The nanobody covers a patch of β-strands and adjoining loops on the cAMP receptor protein from Thalassoglobus, a surface where charged side chains lie beside aromatic and aliphatic ones.

Target: MSPEAKKHIQQFHKEIRSSRILDNLTLGEIERMGDHVRFDDFIKGADILSEGNTYQGLWLILDGTCKVIKRCGDQENVLATLEPGTVFGEMSFFECVPHSASVRAETNVKTLCLTREEFEALRTSCGTVNEKIAINLVKLISERLRRMDGWTCELIETDGSTQQHQEWHDFRARLYSDIFD

Starting nanobody: QVQLQESGGGTVQPGGSLKLSCSAAPEYFSSFNVIGWFRQAPGQEREFVAGINLDNGNTYYADSVKGRFTISRDNAMNAVYLQMNSVKAEDTAVYYCAADTHDMFSITASNYDYWGQGTQVTVSS

The predicted pose of the binder on its target:
């Protein structure tokens, strides 16, 4: 692990230890992962990820805040604010698909990034870390999906006519269906 | 070895203007996703000045130069320019052009793989 990586890991120990993707990693495993990550700084207003881009990585916010921005027609909509310790990029990490939203620095931001290429390299050098990160991603994605279900239910209750409620239920049914006839 | 070449450095009076140029051979330029300008004053670390994402054309500026400097590109010349207006004494530094092939814009100098030799800019009254 480079001296620079060691300093960053020590400096941001709280954010690293609280992160969902690094849960249950030992200190030795974090050090092994440290050979495979990059640390980047972004200025306020920079797009860390752009909607439609296919670059594959996992980003952990170490310092600063980000906004998740989705373009709907001519307007940009803020979908979320991301705080230190938050992970993004997970939706495209295992598939080469366009990012569904942009992640923009709201302040100056520092991140830890594990690229998909370096994730695959971890399998050769320390497969245990590779497996733990993959399991943690499944857990994170599953939790985010459960929260989406909860918010959809709240939205239906606050905005709904009977027709709108049926449209939301039909939408959710399609989300969970495999389309095999 | 990939070579980025800076030009346009020199001496300029406070409040004046200077235009820096960064170029590379077309085969290298086509592989770059980000071009950034960094500067280094004596005894200081390299600091980000301005950058451009070559895929989407978005530009980014350090707070210290925002509103005074403009970065632009010329696809026909495989070049990126830094227009320096309203220069100040604190702008005195060696200016470096750097390039990265990753699809994300970063201001972390150590993550840039390709560097020019640098060009001196001196702001003196």
């Amino acid at each position: 692990m480079s001296p620079e990586a060691k300093k960053h890991i020590q400096q941001f120990h709280k954010e690293i230890r609280s992160s969902r993707i690094l849960d249950n990693l030992t200190l030795g495993e974090i050090e092994r992962m440290g050979d495979h990550v990059r640390f980047d700084d972004f200025i306020k207003g920079a797009d860390i990820l752009s909607e439609g881009n296919t670059y594959q990585g996992l980003w952990l916010i170490l310092d600063g805040t980000c906004k998740v921005i989705k373009r709907c027609g001519d307007q940009e909509n803020v979908l979320a604010t991301l705080e230190p310790g938050t992970v993004f990029g997970e939706m495209s990490f295992f598939e080469c698909v366009p990012h569904s939203a942009s992640v923009r620095a709201e302040t100056n931001v520092k991140t830890l990034c594990l690229t998909r290429e370096e994730f695959e390299a971890l399998r050769t050098s320390c497969g245990t870390v590779n497996e733990k990160i993959a399991i943690n991603l499944v857990k994170l994605i599953s939790e985010r999906l459960r929260r989406m279900d909860g918010w959809t239910c709240e939205l239906i209750e606050t905005d709904g006519s009977t027709q709108q409620h049926q449209e939301w239920h039909d939408f959710r049914a399609r989300l969970y269906s495999d389309i095999f006839d | 070895q990939v070579q980025l070449q800076e030009s346009g450095g020199g001496t300029v009076q406070p409040g004046g203007s200077l235009k820096l140029s960064c170029s590379a051979a077309p085969e290298y330029f086509s592989s770059f996703n980000v071009i950034g300008w960094f500067r280094q004053a004596p005894g200081q670390e390299r600091e980000f000045v301005a950058g451009i994402n070559l895929d989407n054309g978005n530009t980014y500026y350090a707070d210290s130069v925002k509103g005074r400097f403009t970065i632009s590109r010329d696809n026909a010349m495989n070049a990126v320019y830094l227009q320096m207006n309203s220069v100040k004494a604190e702008d005195t530094a060696v200016y470096y052009c750097a390039a990265d092939t990753h699809d994300m814009f970063s201001i972390t100098a150590s993550n840039y793989d390709y560097w020019g030799q640098g060009t001196q800019v001196t702001v003196s009254s």

Every structure and every effect on binding described here is a computational judgment, and none is measured. Residues are numbered sequentially along each chain, not by an antibody scheme. All edits are to the binder, and each variant is built from and compared with the incumbent, the best design so far.

What does T108K do? In the binder's CDR3 loop, T108 hydrogen-bonds to the side chain and backbone of target D41.

Prediction: The modelled interface deteriorates, and the starting design stays. K108 forms a salt bridge with target E4 and a hydrogen bond with target H8, but only rests against D41. A long, charged side chain may fit poorly here despite its new partners.

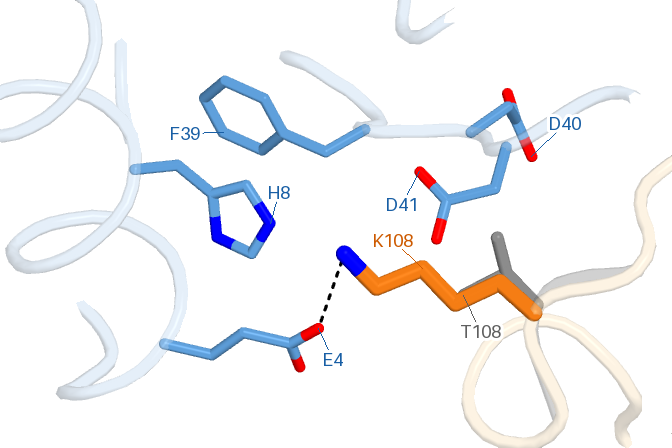
T108K beside target E4, H8 and D41, with the old side chain gray, the new one orange and target residues blue. Dashes in these pictures mark polar contacts in a single prediction; a bond that most other predictions lack is treated as absent in the text.

How does T59K + M104P + I107T fare? T59 in CDR2 has no lasting contact. In CDR3, M104 lies against target R38, F42, Y55 and W59, while I107 touches target D41 and I43 and shares a backbone hydrogen bond with D41.

Prediction: Predicted affinity falls sharply, and the edits are dropped. The binder cannot be placed reliably. Proline at 104 might distort the loop and sacrifice packing, but this variant cannot separate the edits.

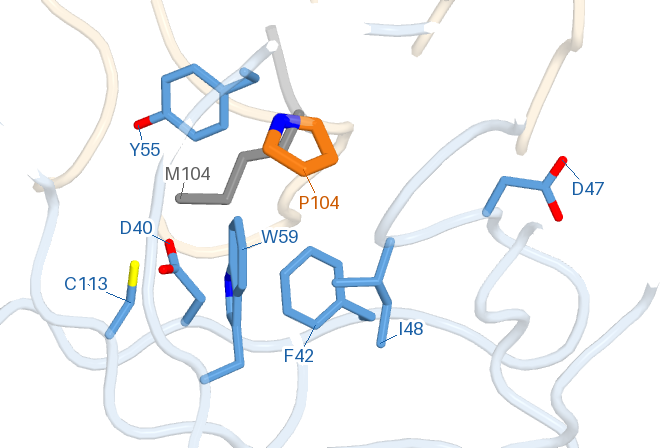
M104P with target F42, I48, Y55 and W59.

What follows from D103P? This CDR3 aspartate only grazes target N53 and Y55.

Prediction: The edit is predicted to stabilize the complex and joins the incumbent. P103 settles against target Y55. Its ring probably offers the tyrosine a better nonpolar surface and may also stiffen the loop.

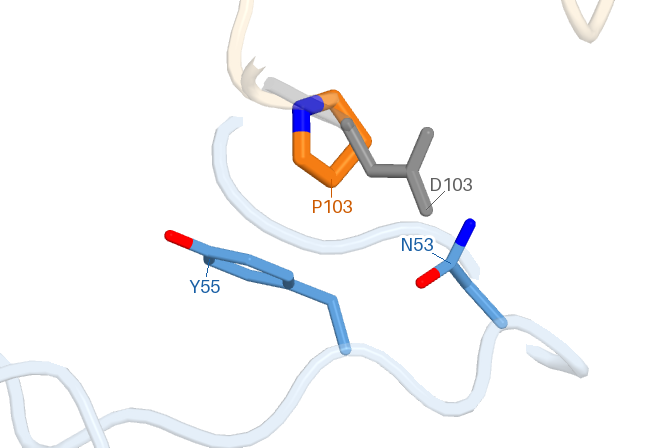
D103P with target N53 and Y55.

And I107P? I107 pairs its backbone with that of target D41 and leans on both D41 and target I43.

Prediction: Predicted affinity is far lower, so I107 stays. No dependable binding arrangement emerges. Proline lacks an amide hydrogen and restricts backbone shape, either of which could disrupt pairing with the target strand.

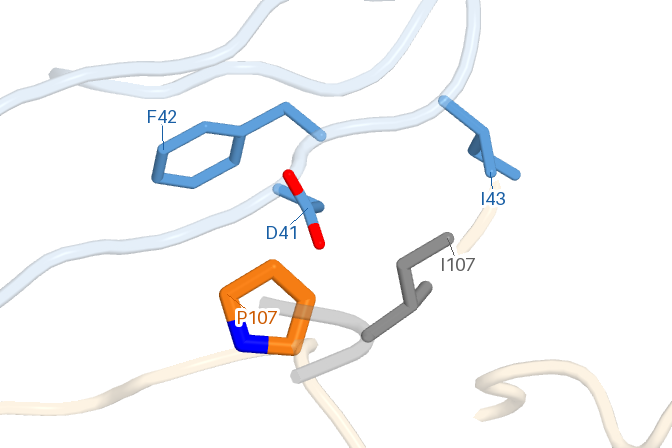
I107P with target D41, F42 and I43.

What is the effect of S106V? S106 in CDR3 sits against target D40, hydrogen-bonding to it and to the backbone of target D41.

Prediction: The modelled interface deteriorates badly, and serine is retained. V106 touches target D40 and F42 without those hydrogen bonds, and binder M104 loses contact with target R38. Valine likely crowds the D40 carboxylate while offering it no polar partner.

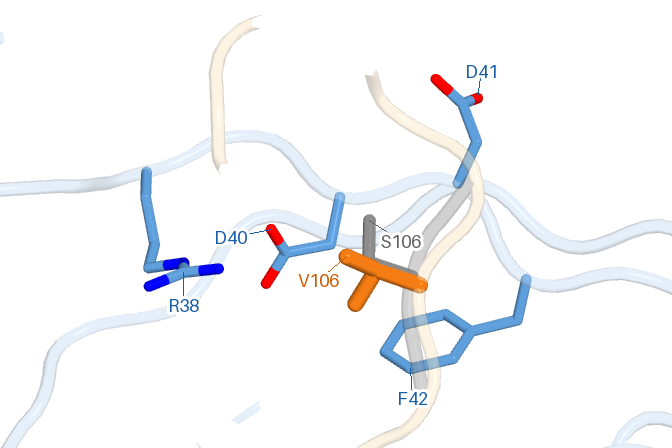
S106V with target R38, D40, D41 and F42.

What happens with N111D? N111 in CDR3 rests on target R38 and hydrogen-bonds to target D40 and the F39 backbone.

Prediction: The edit is predicted to weaken binding greatly and is discarded. The binder's position becomes uncertain. Aspartate cannot donate hydrogen bonds as asparagine does, and its charge probably repels target D40.

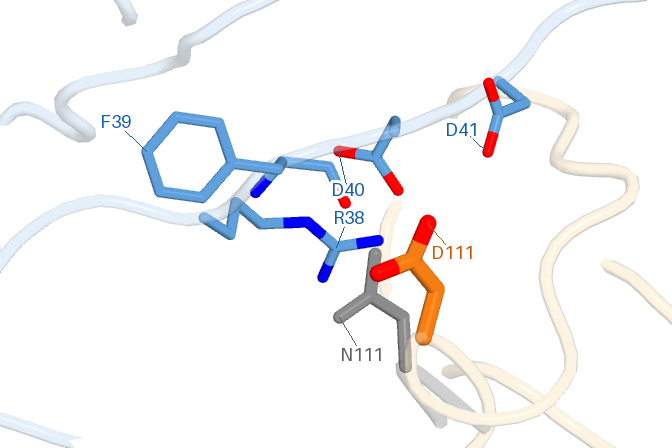
N111D laid onto the earlier design's pose, with target R38, F39, D40 and D41.

How does H102V compare? H102 in CDR3 hydrogen-bonds to target R38 and lies against both R38 and target Y55.

Prediction: Predicted affinity rises, and H102V is carried forward with D103P. V102 keeps only the contact with target Y55. A compact nonpolar group may suit that ring, though the contacts alone do not explain the gain.

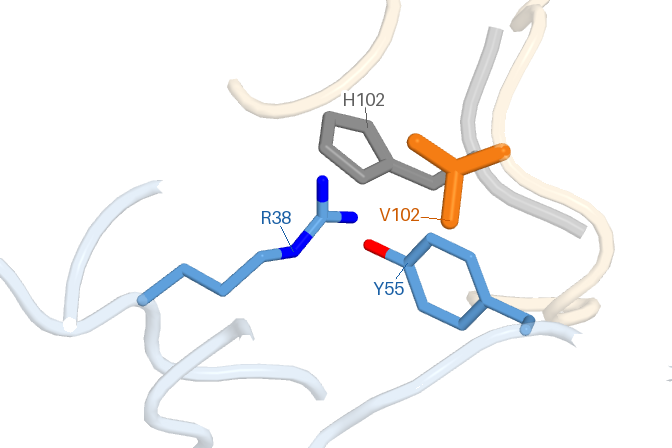
H102V with target R38 and Y55.

With V102 in place, what does N111D do? N111 still touches target R38 and hydrogen-bonds to target D40 and the F39 backbone.

Prediction: Again it is predicted to destabilize the complex severely, and the incumbent stands. No trustworthy placement is found. The likely conflict between neighbouring carboxylates is not relieved by the edit at 102.

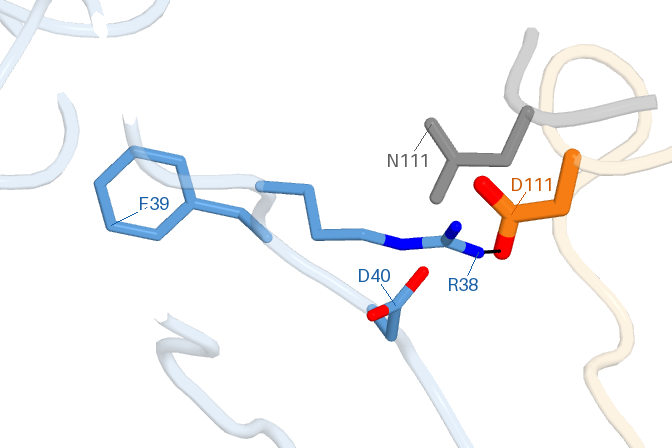
N111D with target R38, F39 and D40.

What about N111S? It replaces the same asparagine, with the same contacts to target R38, F39 and D40.

Prediction: Predicted affinity is lower, so N111 remains. S111 hydrogen-bonds to target R38 and D40 but misses the F39 backbone. In this version of the loop, the shorter side chain may not reach it.

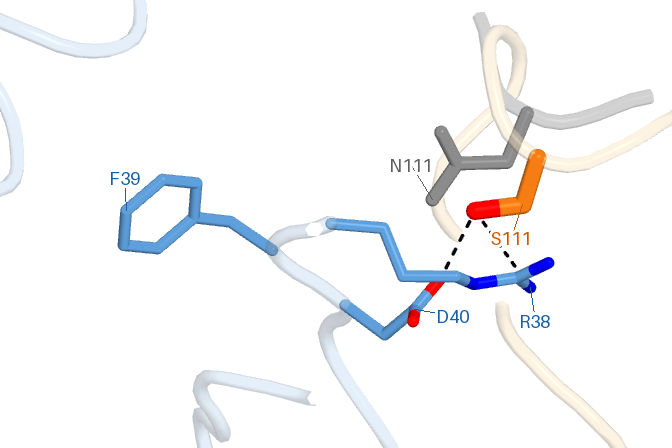
N111S with target R38, F39 and D40.

What comes of Y60F? In the incumbent, this CDR2 tyrosine contacts target A46.

Prediction: Predicted affinity is about the same, and Y60 is kept. F60 spreads over target I43, G45 and A46. Binder S106 gains contact with target F42 but loses its bond to the target D41 backbone, and binder M104 leaves target R38. The gains and losses may cancel.

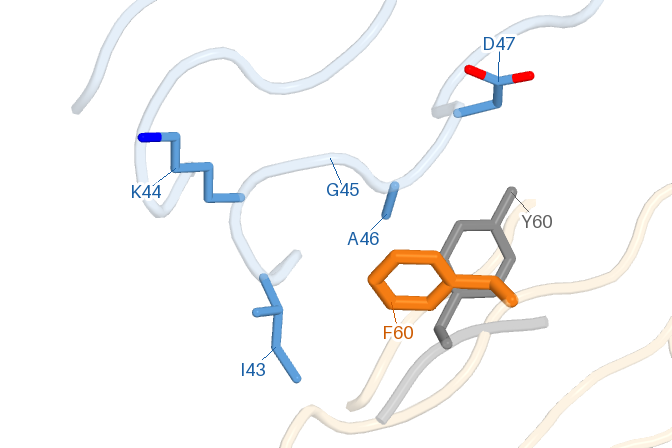
Y60F with the target loop from I43 to D47.

How does F105V play out? This CDR3 phenylalanine only brushes target F42, A46 and D47.

Prediction: The modelled interface improves, and F105V enters the incumbent. V105 itself hardly reaches target F42. In CDR2, however, binder D55 gains a hydrogen bond to target N53, and binder Y60 gains one to the target D47 backbone, although binder M104 loses contact with target R38. Removing the bulky ring plausibly lets CDR2 settle closer.

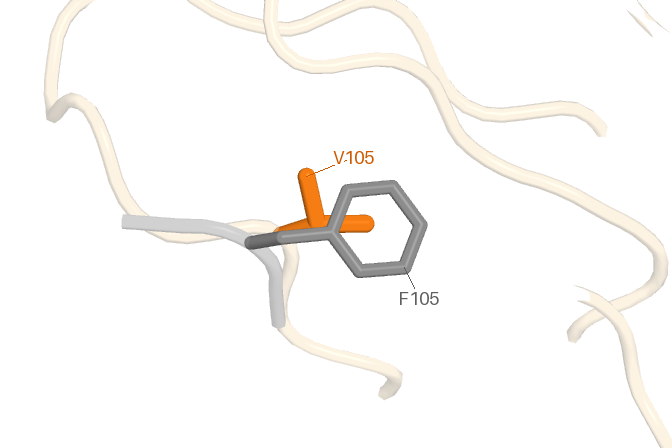
F105V, with no target residue near enough to draw.

What does N111S do alongside V105? N111 continues to lean on target R38 and hydrogen-bond to target D40 and the F39 backbone.

Prediction: This time the modelled interface holds roughly level, and the incumbent stays. S111 bonds to both target D40 and the F39 backbone, though it leaves R38, and binder Y60 loses contact with target G45. Keeping the backbone bond may be why serine is now tolerated.

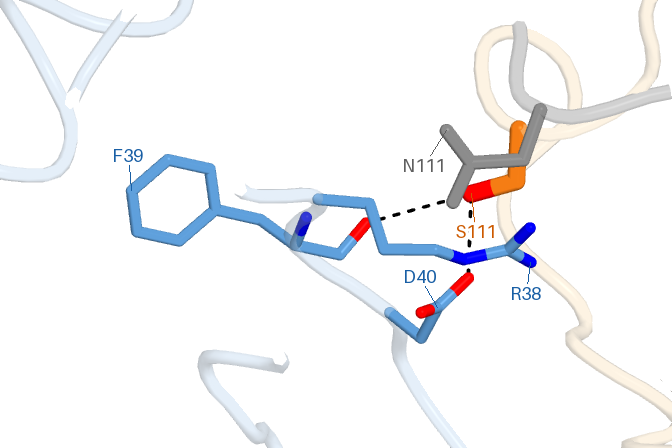
N111S beside target R38, F39 and D40.

How does I107T behave alone? I107 contacts target D41 and I43 and pairs with the D41 backbone.

Prediction: Predicted affinity barely moves, and the edit is not adopted. T107 preserves the pairing and trades the packing for another hydrogen bond to the target D41 backbone. The main chain seems to matter more here than the side chain. This also suggests that I107T alone does not account for the outcome of T59K + M104P + I107T.

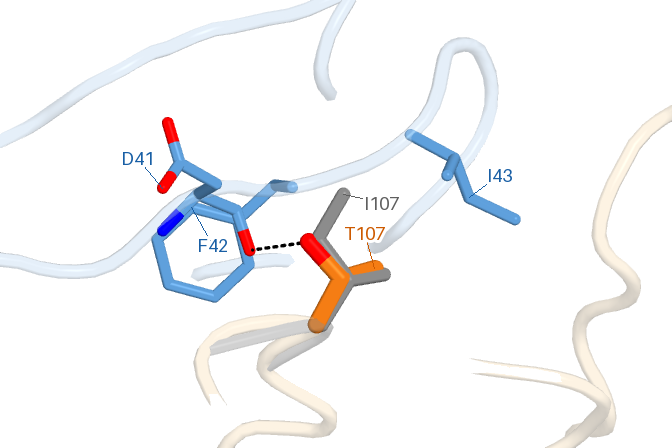
I107T with target D41, F42 and I43.

What results from S106D? S106 nestles against target D40, with hydrogen bonds to it and to the target D41 backbone.

Prediction: The edit is predicted to weaken binding and is set aside. D106 keeps the backbone bond and forms a salt bridge with target R38, but brings its negative charge close to target D40. Binder T108 also loses its bond to the D41 backbone. Repulsion probably outweighs the new ion pair.

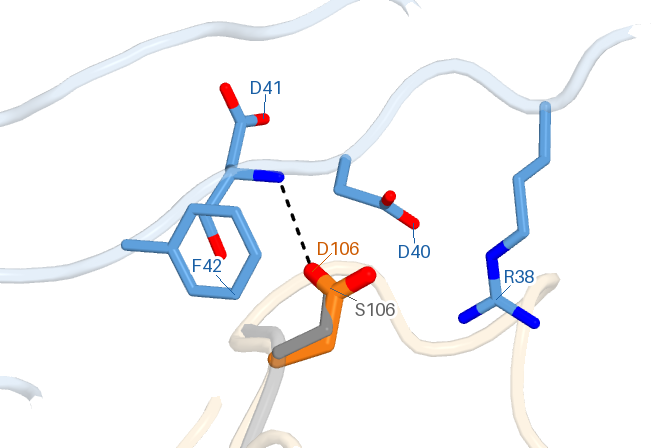
S106D with target R38, D40, D41 and F42.

Where does Y60Q lead? Y60 now covers target I43, G45 and A46 and hydrogen-bonds to the target D47 backbone.

Prediction: Little changes in predicted affinity, so tyrosine stays. Q60 touches target I43 and A46 and bonds to the G45 backbone instead. This target loop appears to accept several kinds of partner.

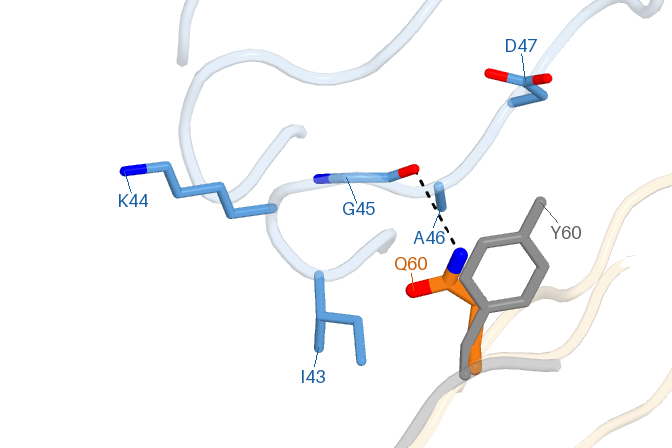
Y60Q with target I43, G45, A46 and D47.

What does S30A + M104F + D113K do? Neither S30 in CDR1 nor D113 in CDR3 touches the target consistently, while M104 now rests on target F42 and W59.

Prediction: Together the edits are predicted to strengthen binding, and all are kept. F104 contacts target R38, I48 and Y55 as well as F42 and W59, whereas A30 and K113 still have no regular partner. The phenyl ring may fill this largely hydrophobic patch more fully, but its contribution is not isolated from the other edits.

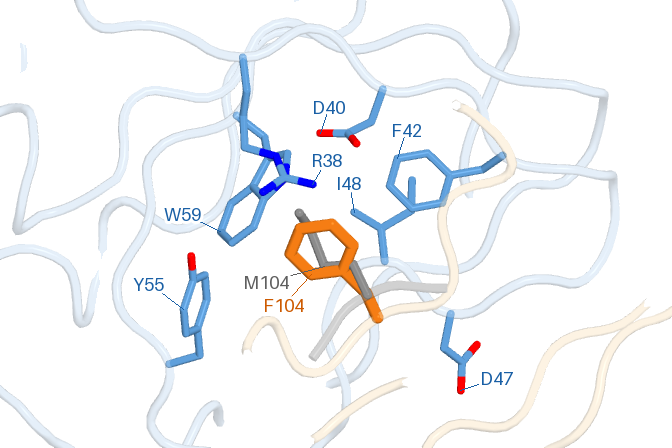
M104F with target R38, F42, I48, Y55 and W59.

How does T108V fare? T108 hydrogen-bonds to the side chain and backbone of target D41.

Prediction: Predicted affinity is essentially unchanged, and T108 remains. V108 gives up those bonds and lies against target D40 and D41. Valine is close to threonine in shape, so the contrast with lysine suggests that compactness matters more here than the hydroxyl.

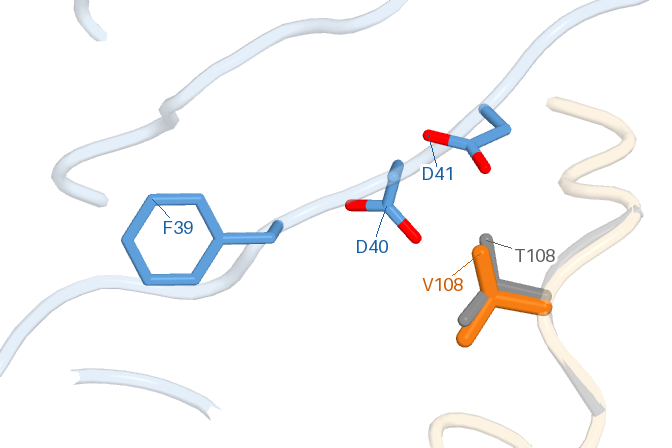
T108V with target F39, D40 and D41.

The best design overall carries S30A + H102V + D103P + M104F + F105V + D113K. Its predicted affinity is far higher than that of the starting design, and its interface is modelled with confidence.

Final nanobody: QVQLQESGGGTVQPGGSLKLSCSAAPEYFASFNVIGWFRQAPGQEREFVAGINLDNGNTYYADSVKGRFTISRDNAMNAVYLQMNSVKAEDTAVYYCAADTVPFVSITASNYKYWGQGTQVTVSS

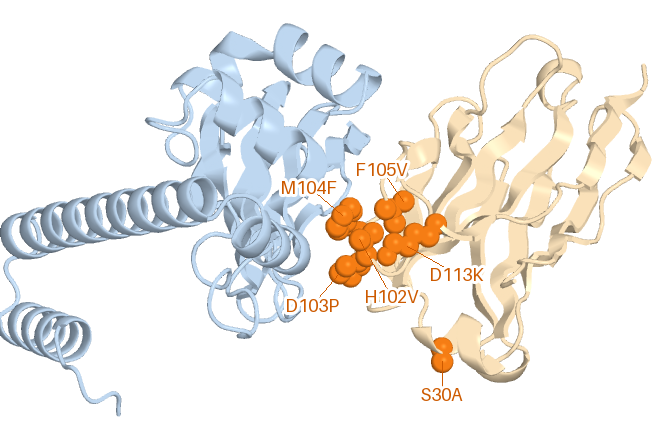
The whole final complex, with the target pale blue, the binder pale orange and side chains that differ from the start as orange spheres.

The predictions favor a binder whose CDR3 follows the target strand from R38 to F42. Binder position 106 calls for a small, neutral hydrogen-bonding side chain such as serine, and 107 for a backbone free to pair with target D41, as with isoleucine or threonine. Compact threonine or valine suits 108. Asparagine is the dependable choice at 111, where serine's success depends on the rest of the loop. Binder D100 forms a salt bridge with target R38 in both the starting and final designs, though no variant tests it.

Around target Y55, F42 and W59, the predictions favor nonpolar packing from binder V102, P103 and probably F104. Valine in place of a bulky ring at 105 appears to help CDR2 reach the target, with binder D55 bonding to target N53 and binder N56 to target S50. Binder position 60 tolerates tyrosine, phenylalanine or glutamine. The choices to avoid are negative charge at 106 or 111 beside target D40, valine at 106, proline at 107 and possibly 104, and lysine at 108.